# Substitutions in a minibinder against a DUF3828 protein

The target is a DUF3828 domain-containing protein from Capnocytophaga.

Target sequence: MKTKFFITTLLFLIGGLCLKAQTNDTDTQKAIATLKEFYKVIYDDNSWKEEQFLKYVSKELFNKVFPPSPPGEDNSPGYDPFIQAQDYEAKTLNRSLKITSLGNDRYRVCFLLSDWEKKKTCVDYQLKKNNKGKYMITNILSDKNFYIEPKKKKN

Starting binder sequence: RLIRAAFRLRFLAFKYGRVAENFEADPNPKRSVMEKLLNKLEEGVDETKEQIELAKEEGEEEIVKQLEEILSNFEKSIEKVKKLLAQ

Folding the sequences together gives this model.
């Protein structure tokens, strides 16, 4: 009976995917947790302090986003690259937040800026595990104004 | 709109706070640049106070709390810059 074979095949495929997902899910879930916590602390709780940013964002990227240059001496593009905008509605952004692994330590974060938006805004990040095992946001891959070139002779 | 203004003021208070901290670490900061920063910080205070009054008139208690924190951050940075200028 075709229904019996279909059910058996589906269960086998699901079982195989679960096994592979378990070995990758631990690191992926840690990275996703960093991204979720970052958006909650900064863009829901509004806890805008340097020590809060540096829990989730590498120092190099943080200094690129918030250069301590006097007024009128930087070429800041005038928007927040983590939301790709100058404005947002916190409830809408956090309710719509979705994070997808792209492989190779890359992650796509998508959200709506407001209830009136028809398309989600998406930002692609590189995350890297530090020496203490915590995943940090190290690069904004989808925004060339904030992209950080990889170092030579990367291992 | 009040939400848009609060976000912009939070961003500026955080950014200018980092600039004020950079002046504290500078052994020889330029006074004219510190005076420019002080003017920007004082403009931020004035605008934040205006938004607090608007938020109170509209009964937006959570936005008032956020704006009061932003105001405090502007004022802390002003205090830092004024101390540096007094030296």
């Amino acid at each position: 009976m075709k229904t019996k074979f279909f059910i058996t095949t589906l269960l086998f495929l699901i079982g195989g995917l679960c096994l592979k997902a378990q070995t990758n899910d631990t690191d992926t879930q840690k990275a996703i947790a960093t991204l979720k916590e970052f958006y909650k602390v900064i863009y829901d709780d509004n806890s805008w302090k340097e020590e809060q940013f540096l829990k989730y964002v590498s120092k190099e990227l943080f200094n690129k986003v918030f250069p301590p240059s006097p007024p009128g001496e930087d070429n800041s593009p005038g928007y927040d690259p983590f939301i790709q905008a100058q404005d947002y509605e916190a409830k809408t952004l956090n309710r719509s937040l979705k994070i997808t692994s792209l492989g190779n330590d890359r992650y796509r974060v998508c959200f709506l800026l407001s209830d009136w938006e028809k398309k989600k805004t998406c930002v692609d990040y590189q995350l890297k595990k530090n020496n203490k095992g915590k995943y940090m946001i190290t690069n904004i891959l989808s925004d060339k104004n904030f992209y950080i070139e990889p170092k030579k002779k990367k291992n | 709109r009040l939400i848009r203004a609060a976000f912009r003021l939070r961003f500026l208070a955080f950014k200018y706070g980092r600039v004020a901290e950079n002046f504290e670490a500078d052994p020889n900061p330029k006074r004219s640049v510190m005076e420019k920063l002080l003017n920007k910080l004082e403009e931020g205070v004035d605008e934040t106070k205006e938004q607090i009054e608007l938020a109170k008139e509209e009964g937006e208690e959570e936005i008032v709390k956020q704006l009061e924190e932003i105001l405090s951050n502007f004022e802390k940075s002003i205090e830092k810059v004024k101390k540096l200028l007094a030296q």

All structures and binding effects here are computed predictions, and experiments might show something different.

Step 1. The substitution N22L replaces an asparagine in the binder's first helix that only grazes target P68. The variant is predicted to bind about as tightly as the starting design, which is retained. Leucine rests more fully against P68, but this added nonpolar contact seems to count for little.

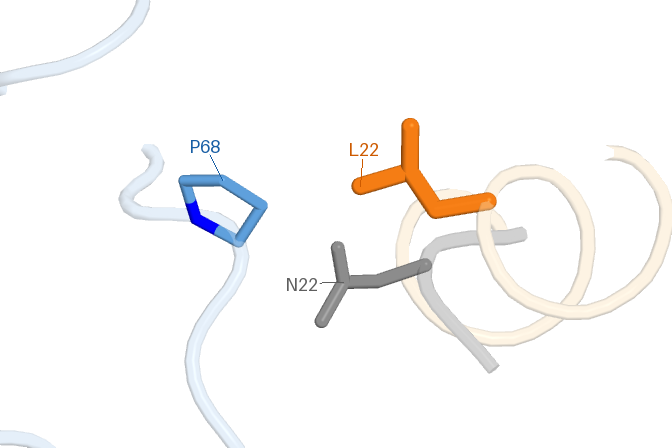
N22L beside target P68, with the old side chain in gray, the new one in orange and the target residue in blue. In every panel, a dashed line is a polar contact in that particular model; only those that persist from model to model count as bonds in the text.

Step 2. R10E+Y16H alters two first-helix residues: an arginine lying against target N46 and W48, and a tyrosine against target P71. The pair may render the binder less potent than the starting design, and is dropped. The variant cannot be placed reliably on the target, so its contacts offer no explanation and neither substitution can be singled out.

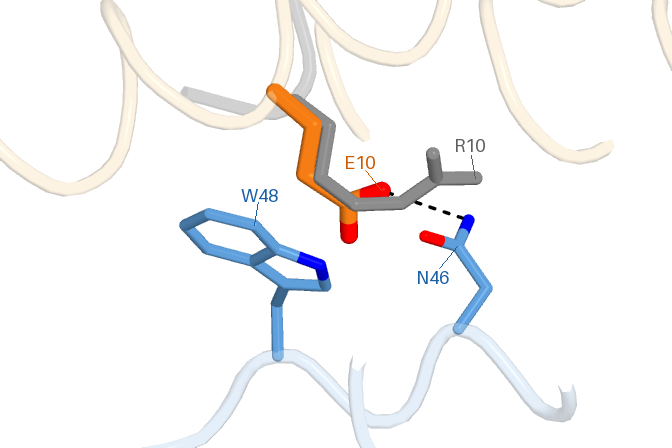
R10E with target N46 and W48.

Step 3. V33W enlarges a second-helix valine that touches target P70. Predicted recognition of the target is about equal to that of the starting design, so valine stays. Tryptophan meets the same proline and finds no other partner, suggesting that its extra bulk goes unused.

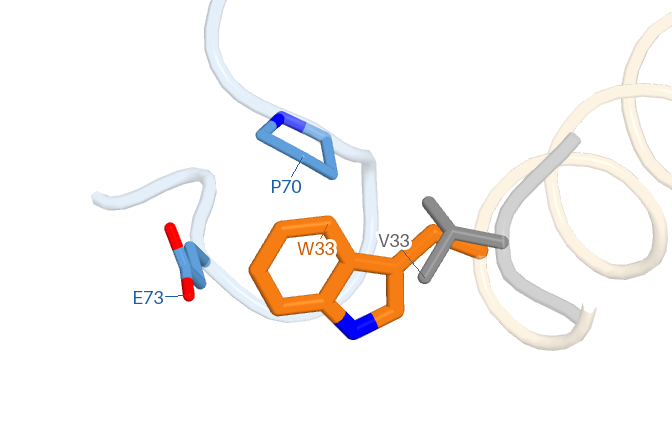
V33W near target P70 and E73.

Step 4. R1L replaces the binder's N-terminal arginine, which has no lasting contact with the target. The substitution is modelled as roughly binding-neutral and is not kept. Leucine also finds no stable partner, which probably explains the similar result.

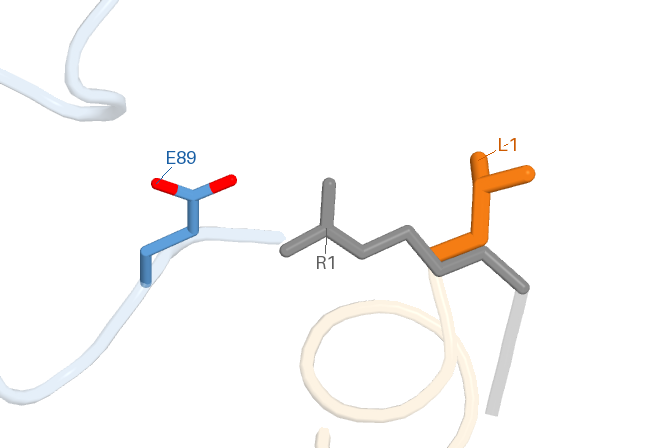
R1L shown with target E89.

Step 5. F7N+V33D makes two hydrophobic positions polar. Binder F7, in the first helix, sits among target W48, D80, I83, Q86, D87 and Y88, while binder V33 touches target P70. The variant is predicted to bind far more tightly than the starting design and becomes the best design so far. N7 lies against target Y88 and hydrogen-bonds to its backbone; D33 still touches P70, despite the like charge of target E73 nearby. Binder R4 and R8 now reach target E89 and Q86, respectively, and binder R10 hydrogen-bonds to target N46. A small amide may suit this partly acidic patch better than a phenyl ring, although the pairing leaves the credit unassigned.

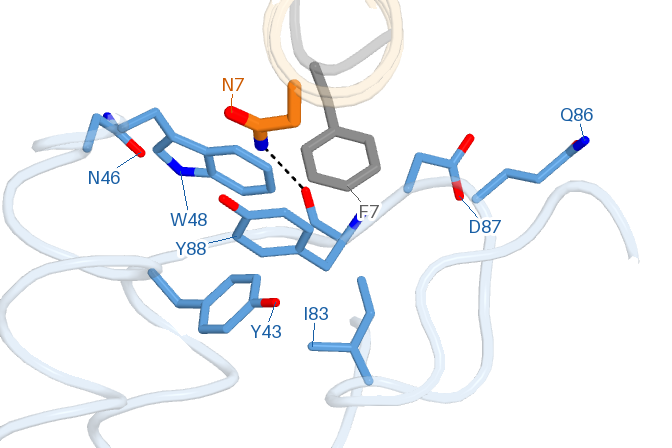
F7N among target Y43, N46, W48, I83, Q86, D87 and Y88.

Step 6. N22G removes a side chain that, in the current design, touches target P68 and hydrogen-bonds to its backbone. The substitution is expected to make the binder much more potent than the best design so far, and it is carried forward. Glycine hardly meets P68, but binder R18 now reaches that proline and binder V19 reaches target P70. Binder D33 is no longer close to target E73, and binder L37 leaves target P71. Removing the side chain may let the helix settle differently against this proline-rich loop, room that leucine would not have offered in step 1.

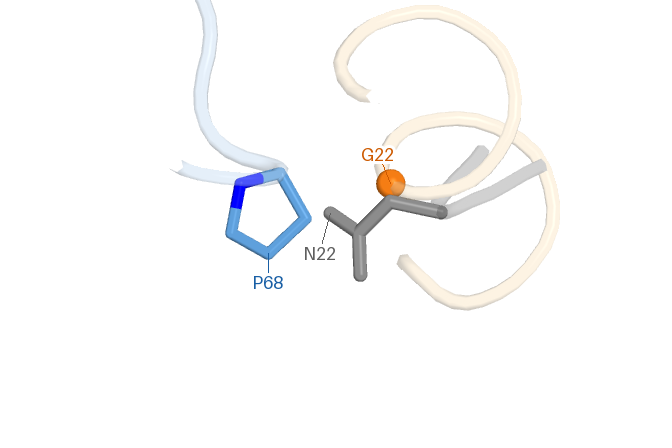
N22G next to target P68.

Step 7. R1A+R18N replaces two arginines. Binder R1 by now forms a salt bridge with target E89. Binder R18, in the first helix, bridges to target E50, lies along F62, F66 and P68, and hydrogen-bonds to N63 and the F66 backbone, though close to the positive K59. Computed recognition is far poorer than in the best design so far, and both arginines stay. A1 has no stable contact, and N18 retains only target F66. Losing the R18 network is a plausible cause, but that substitution is not tested alone.

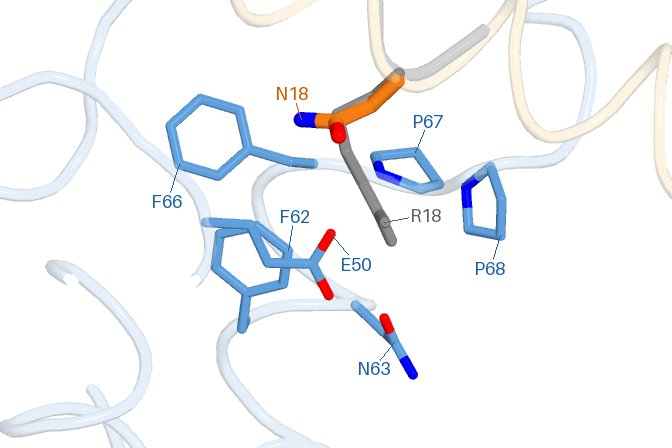
R18N with target E50, F62, N63, F66, P67 and P68.

Step 8. R8L exchanges a first-helix arginine resting on target Q86 for leucine. This is a predicted loss for binding, so R8 remains. L8 still touches Q86 and adds a hydrogen bond between their backbones, while binder K15 loses its bond to the backbone of target P77. That loss, or the removal of positive charge near an acidic loop, may outweigh the new bond.

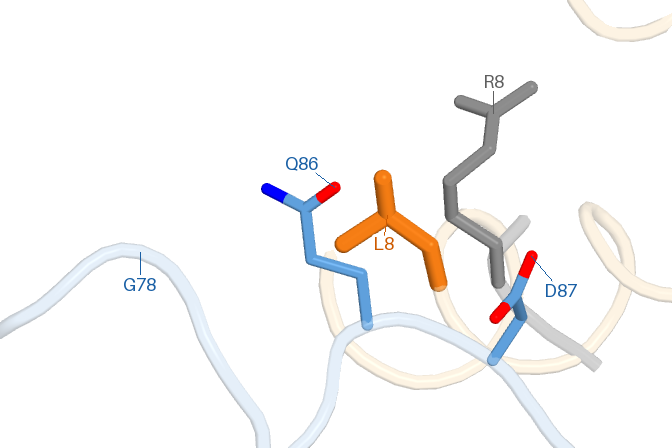
R8L beside target G78, Q86 and D87.

Step 9. R1S+F11W changes the arginine paired with target E89 and a first-helix phenylalanine seated against target W48, F66, Y79 and D80. Binding is predicted to be tighter than in the best design so far, and both substitutions are adopted. W11 keeps the phenylalanine's partners and extends to target G78 and Q86. S1 makes no lasting contact, and binder K15 again loses its bond to target P77, so that bond appears dispensable. The larger ring may cover the site more fully, though its effect is not separated from that of R1S.

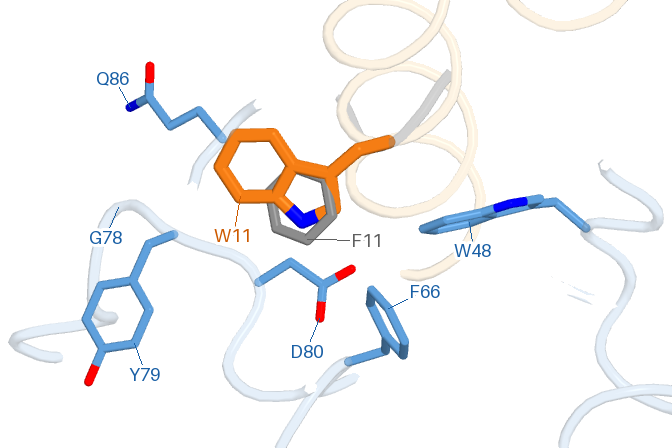
F11W among target W48, F66, G78, Y79, D80 and Q86.

Step 10. R10L replaces the arginine that lies against target N46 and W48 and hydrogen-bonds to N46. The substitution is expected to leave the binder less potent than the best design so far, and is set aside. Leucine touches both residues but cannot form the side-chain hydrogen bond, suggesting that arginine's polar tip matters here.

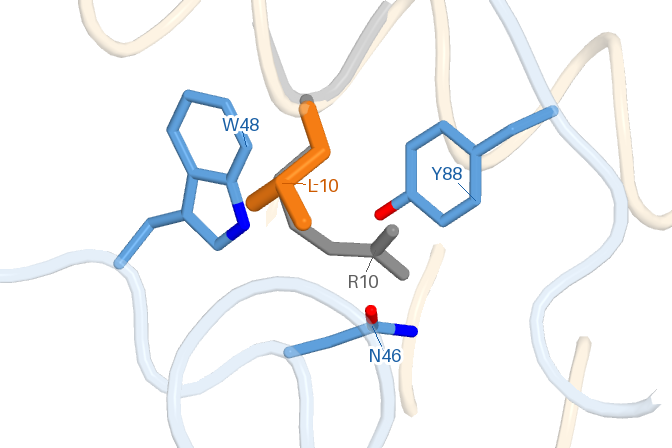
R10L with target N46, W48 and Y88.

Step 11. F14W+R18Y alters neighboring turns of the first helix. Binder F14 nestles among target W48, K49, E50, F53, F62 and F66, while binder R18 holds its salt bridge to target E50 and its hydrogen bonds to N63 and F66. Modelled recognition is much poorer than in the best design so far, and the pair is discarded. No dependable bound arrangement emerges. Crowding by the new rings or loss of the arginine's polar bonds could be responsible.

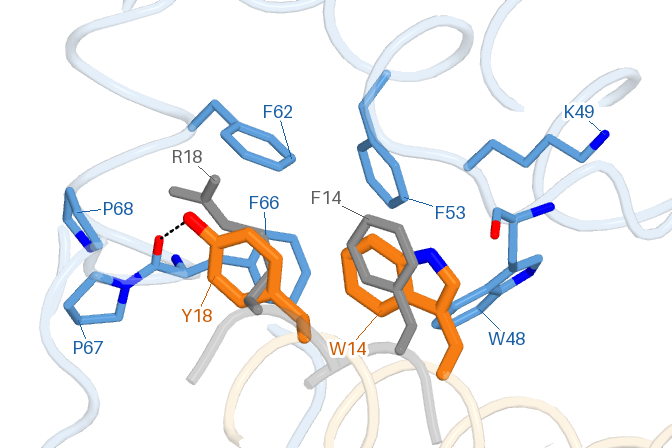
F14W+R18Y with target W48, K49, F53, F62, F66, P67 and P68.

Step 12. R4T shortens a first-helix arginine that runs along target D87, Y88 and E89 and forms a salt bridge with D87. The result is a large predicted loss for binding, and R4 is retained. Threonine touches only D87, without the salt bridge, and binder R8 and W11 both lose contact with target Q86. The arginine may therefore anchor this end of the helix to the acidic loop.

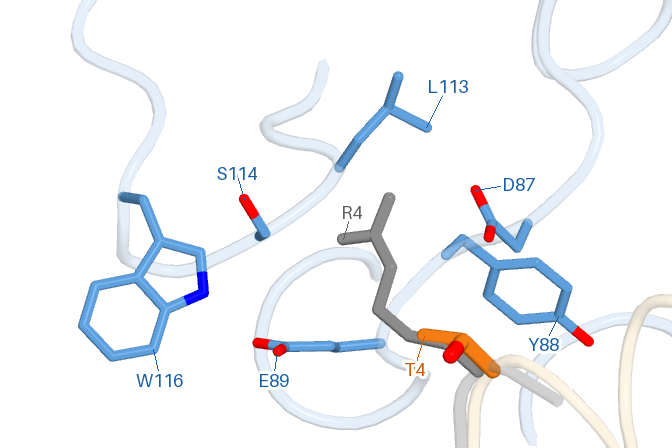
R4T near target D87, Y88, E89, L113, S114 and W116.

Step 13. R4K replaces the same arginine, paired with target D87, while preserving its positive charge. The variant is predicted to bind more loosely than the best design so far and is not kept. Lysine touches target D87 and E89 but loses the salt bridge and the Y88 contact. Its length and charge may explain why it costs less than threonine, yet arginine's flat guanidinium group seems to fit better than either.

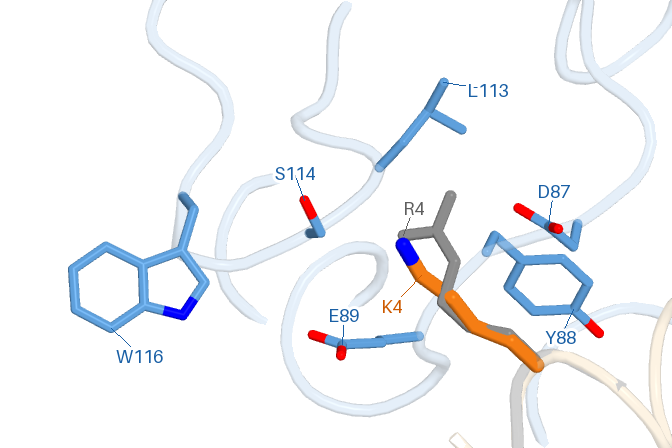
R4K near target D87, Y88, E89, L113, S114 and W116.

Step 14. I3D+W11F changes a first-helix isoleucine that brushes target Y88 and reverts the tryptophan whose contacts include target G78 and Q86. The pair is computed to be about binding-neutral, so I3 and W11 stay. D3 hydrogen-bonds to the backbone of target A90, while F11 gives up G78 and Q86. The two effects may cancel, or both may be small.

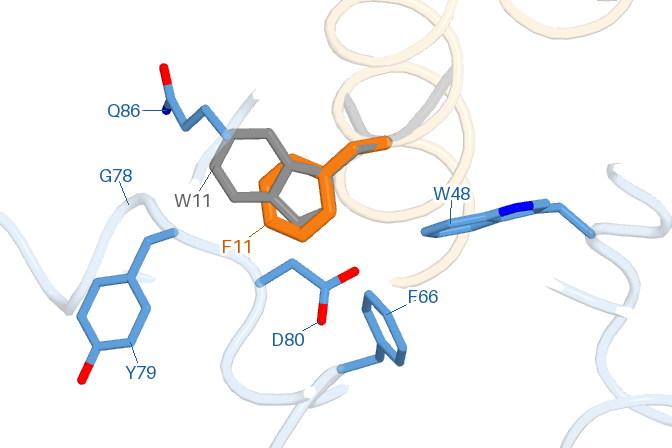
W11F among target W48, F66, G78, Y79, D80 and Q86.

Step 15. V19I+D33S alters a first-helix valine touching target S69 and P70 and the second-helix aspartate that also meets P70. Predicted binding is roughly on par with the best design so far, which stands. I19 contacts only P70, and S33 scarcely reaches it. This part of the interface seems to tolerate modest changes.

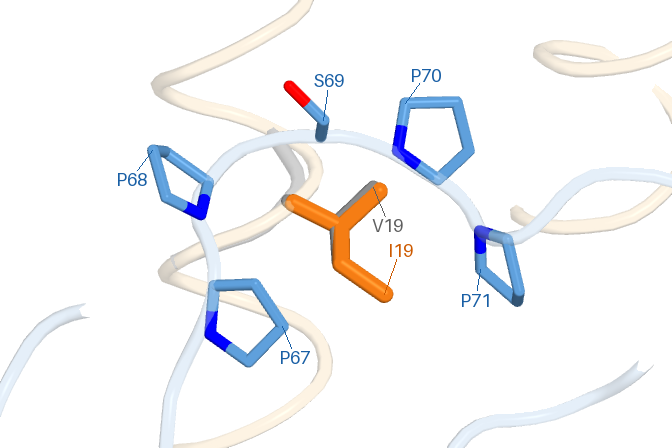
V19I along target P67, P68, S69, P70 and P71.

Step 16. R4N+F14W replaces the arginine bridging to target D87 and the phenylalanine seated among target W48, F53, F62 and F66. The pair is expected to make the binder far less potent than the best design so far, and is rejected. Its placement is too uncertain to yield contacts. Steps 12 and 13 suggest that losing R4 could suffice, so the effect of F14W itself remains unknown.

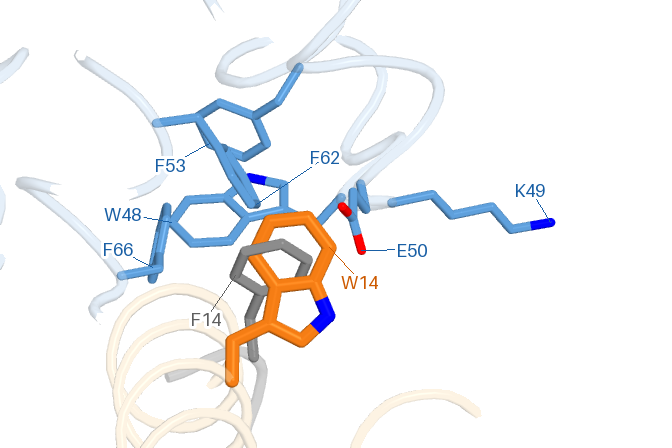
F14W with target W48, K49, E50, F53, F62 and F66.

The best design overall is that of step 9. It carries R1S+F7N+F11W+N22G+V33D and is predicted to bind far better than the starting design, with a confidently modelled interface.

Final binder sequence: SLIRAANRLRWLAFKYGRVAEGFEADPNPKRSDMEKLLNKLEEGVDETKEQIELAKEEGEEEIVKQLEEILSNFEKSIEKVKKLLAQ

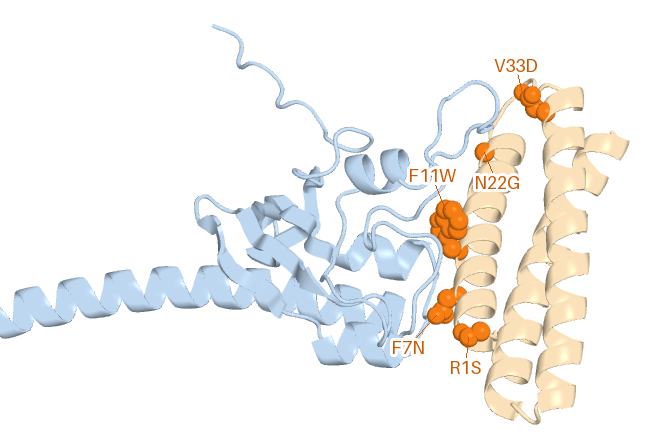
The whole final complex, with the target in pale blue, the binder in pale orange and the side chains that differ from the start as orange spheres.

The predictions favor an interface carried by the binder's first helix. Single substitutions support arginine at position 4 for target D87, at 8 beside target Q86 and at 10 for target N46, along with glycine at 22 opposite target P68. Paired substitutions point, less certainly, to asparagine at 7 for the backbone of target Y88, an aromatic ring at 11 and phenylalanine at 14 against target W48 and F66, and arginine at 18 for target E50 and N63. Binder positions 1, 19 and 33 appear more permissive. The predictions argue against shortening R4, even to lysine, placing leucine at 8 or 10, and making combined changes that disturb F14 or R18.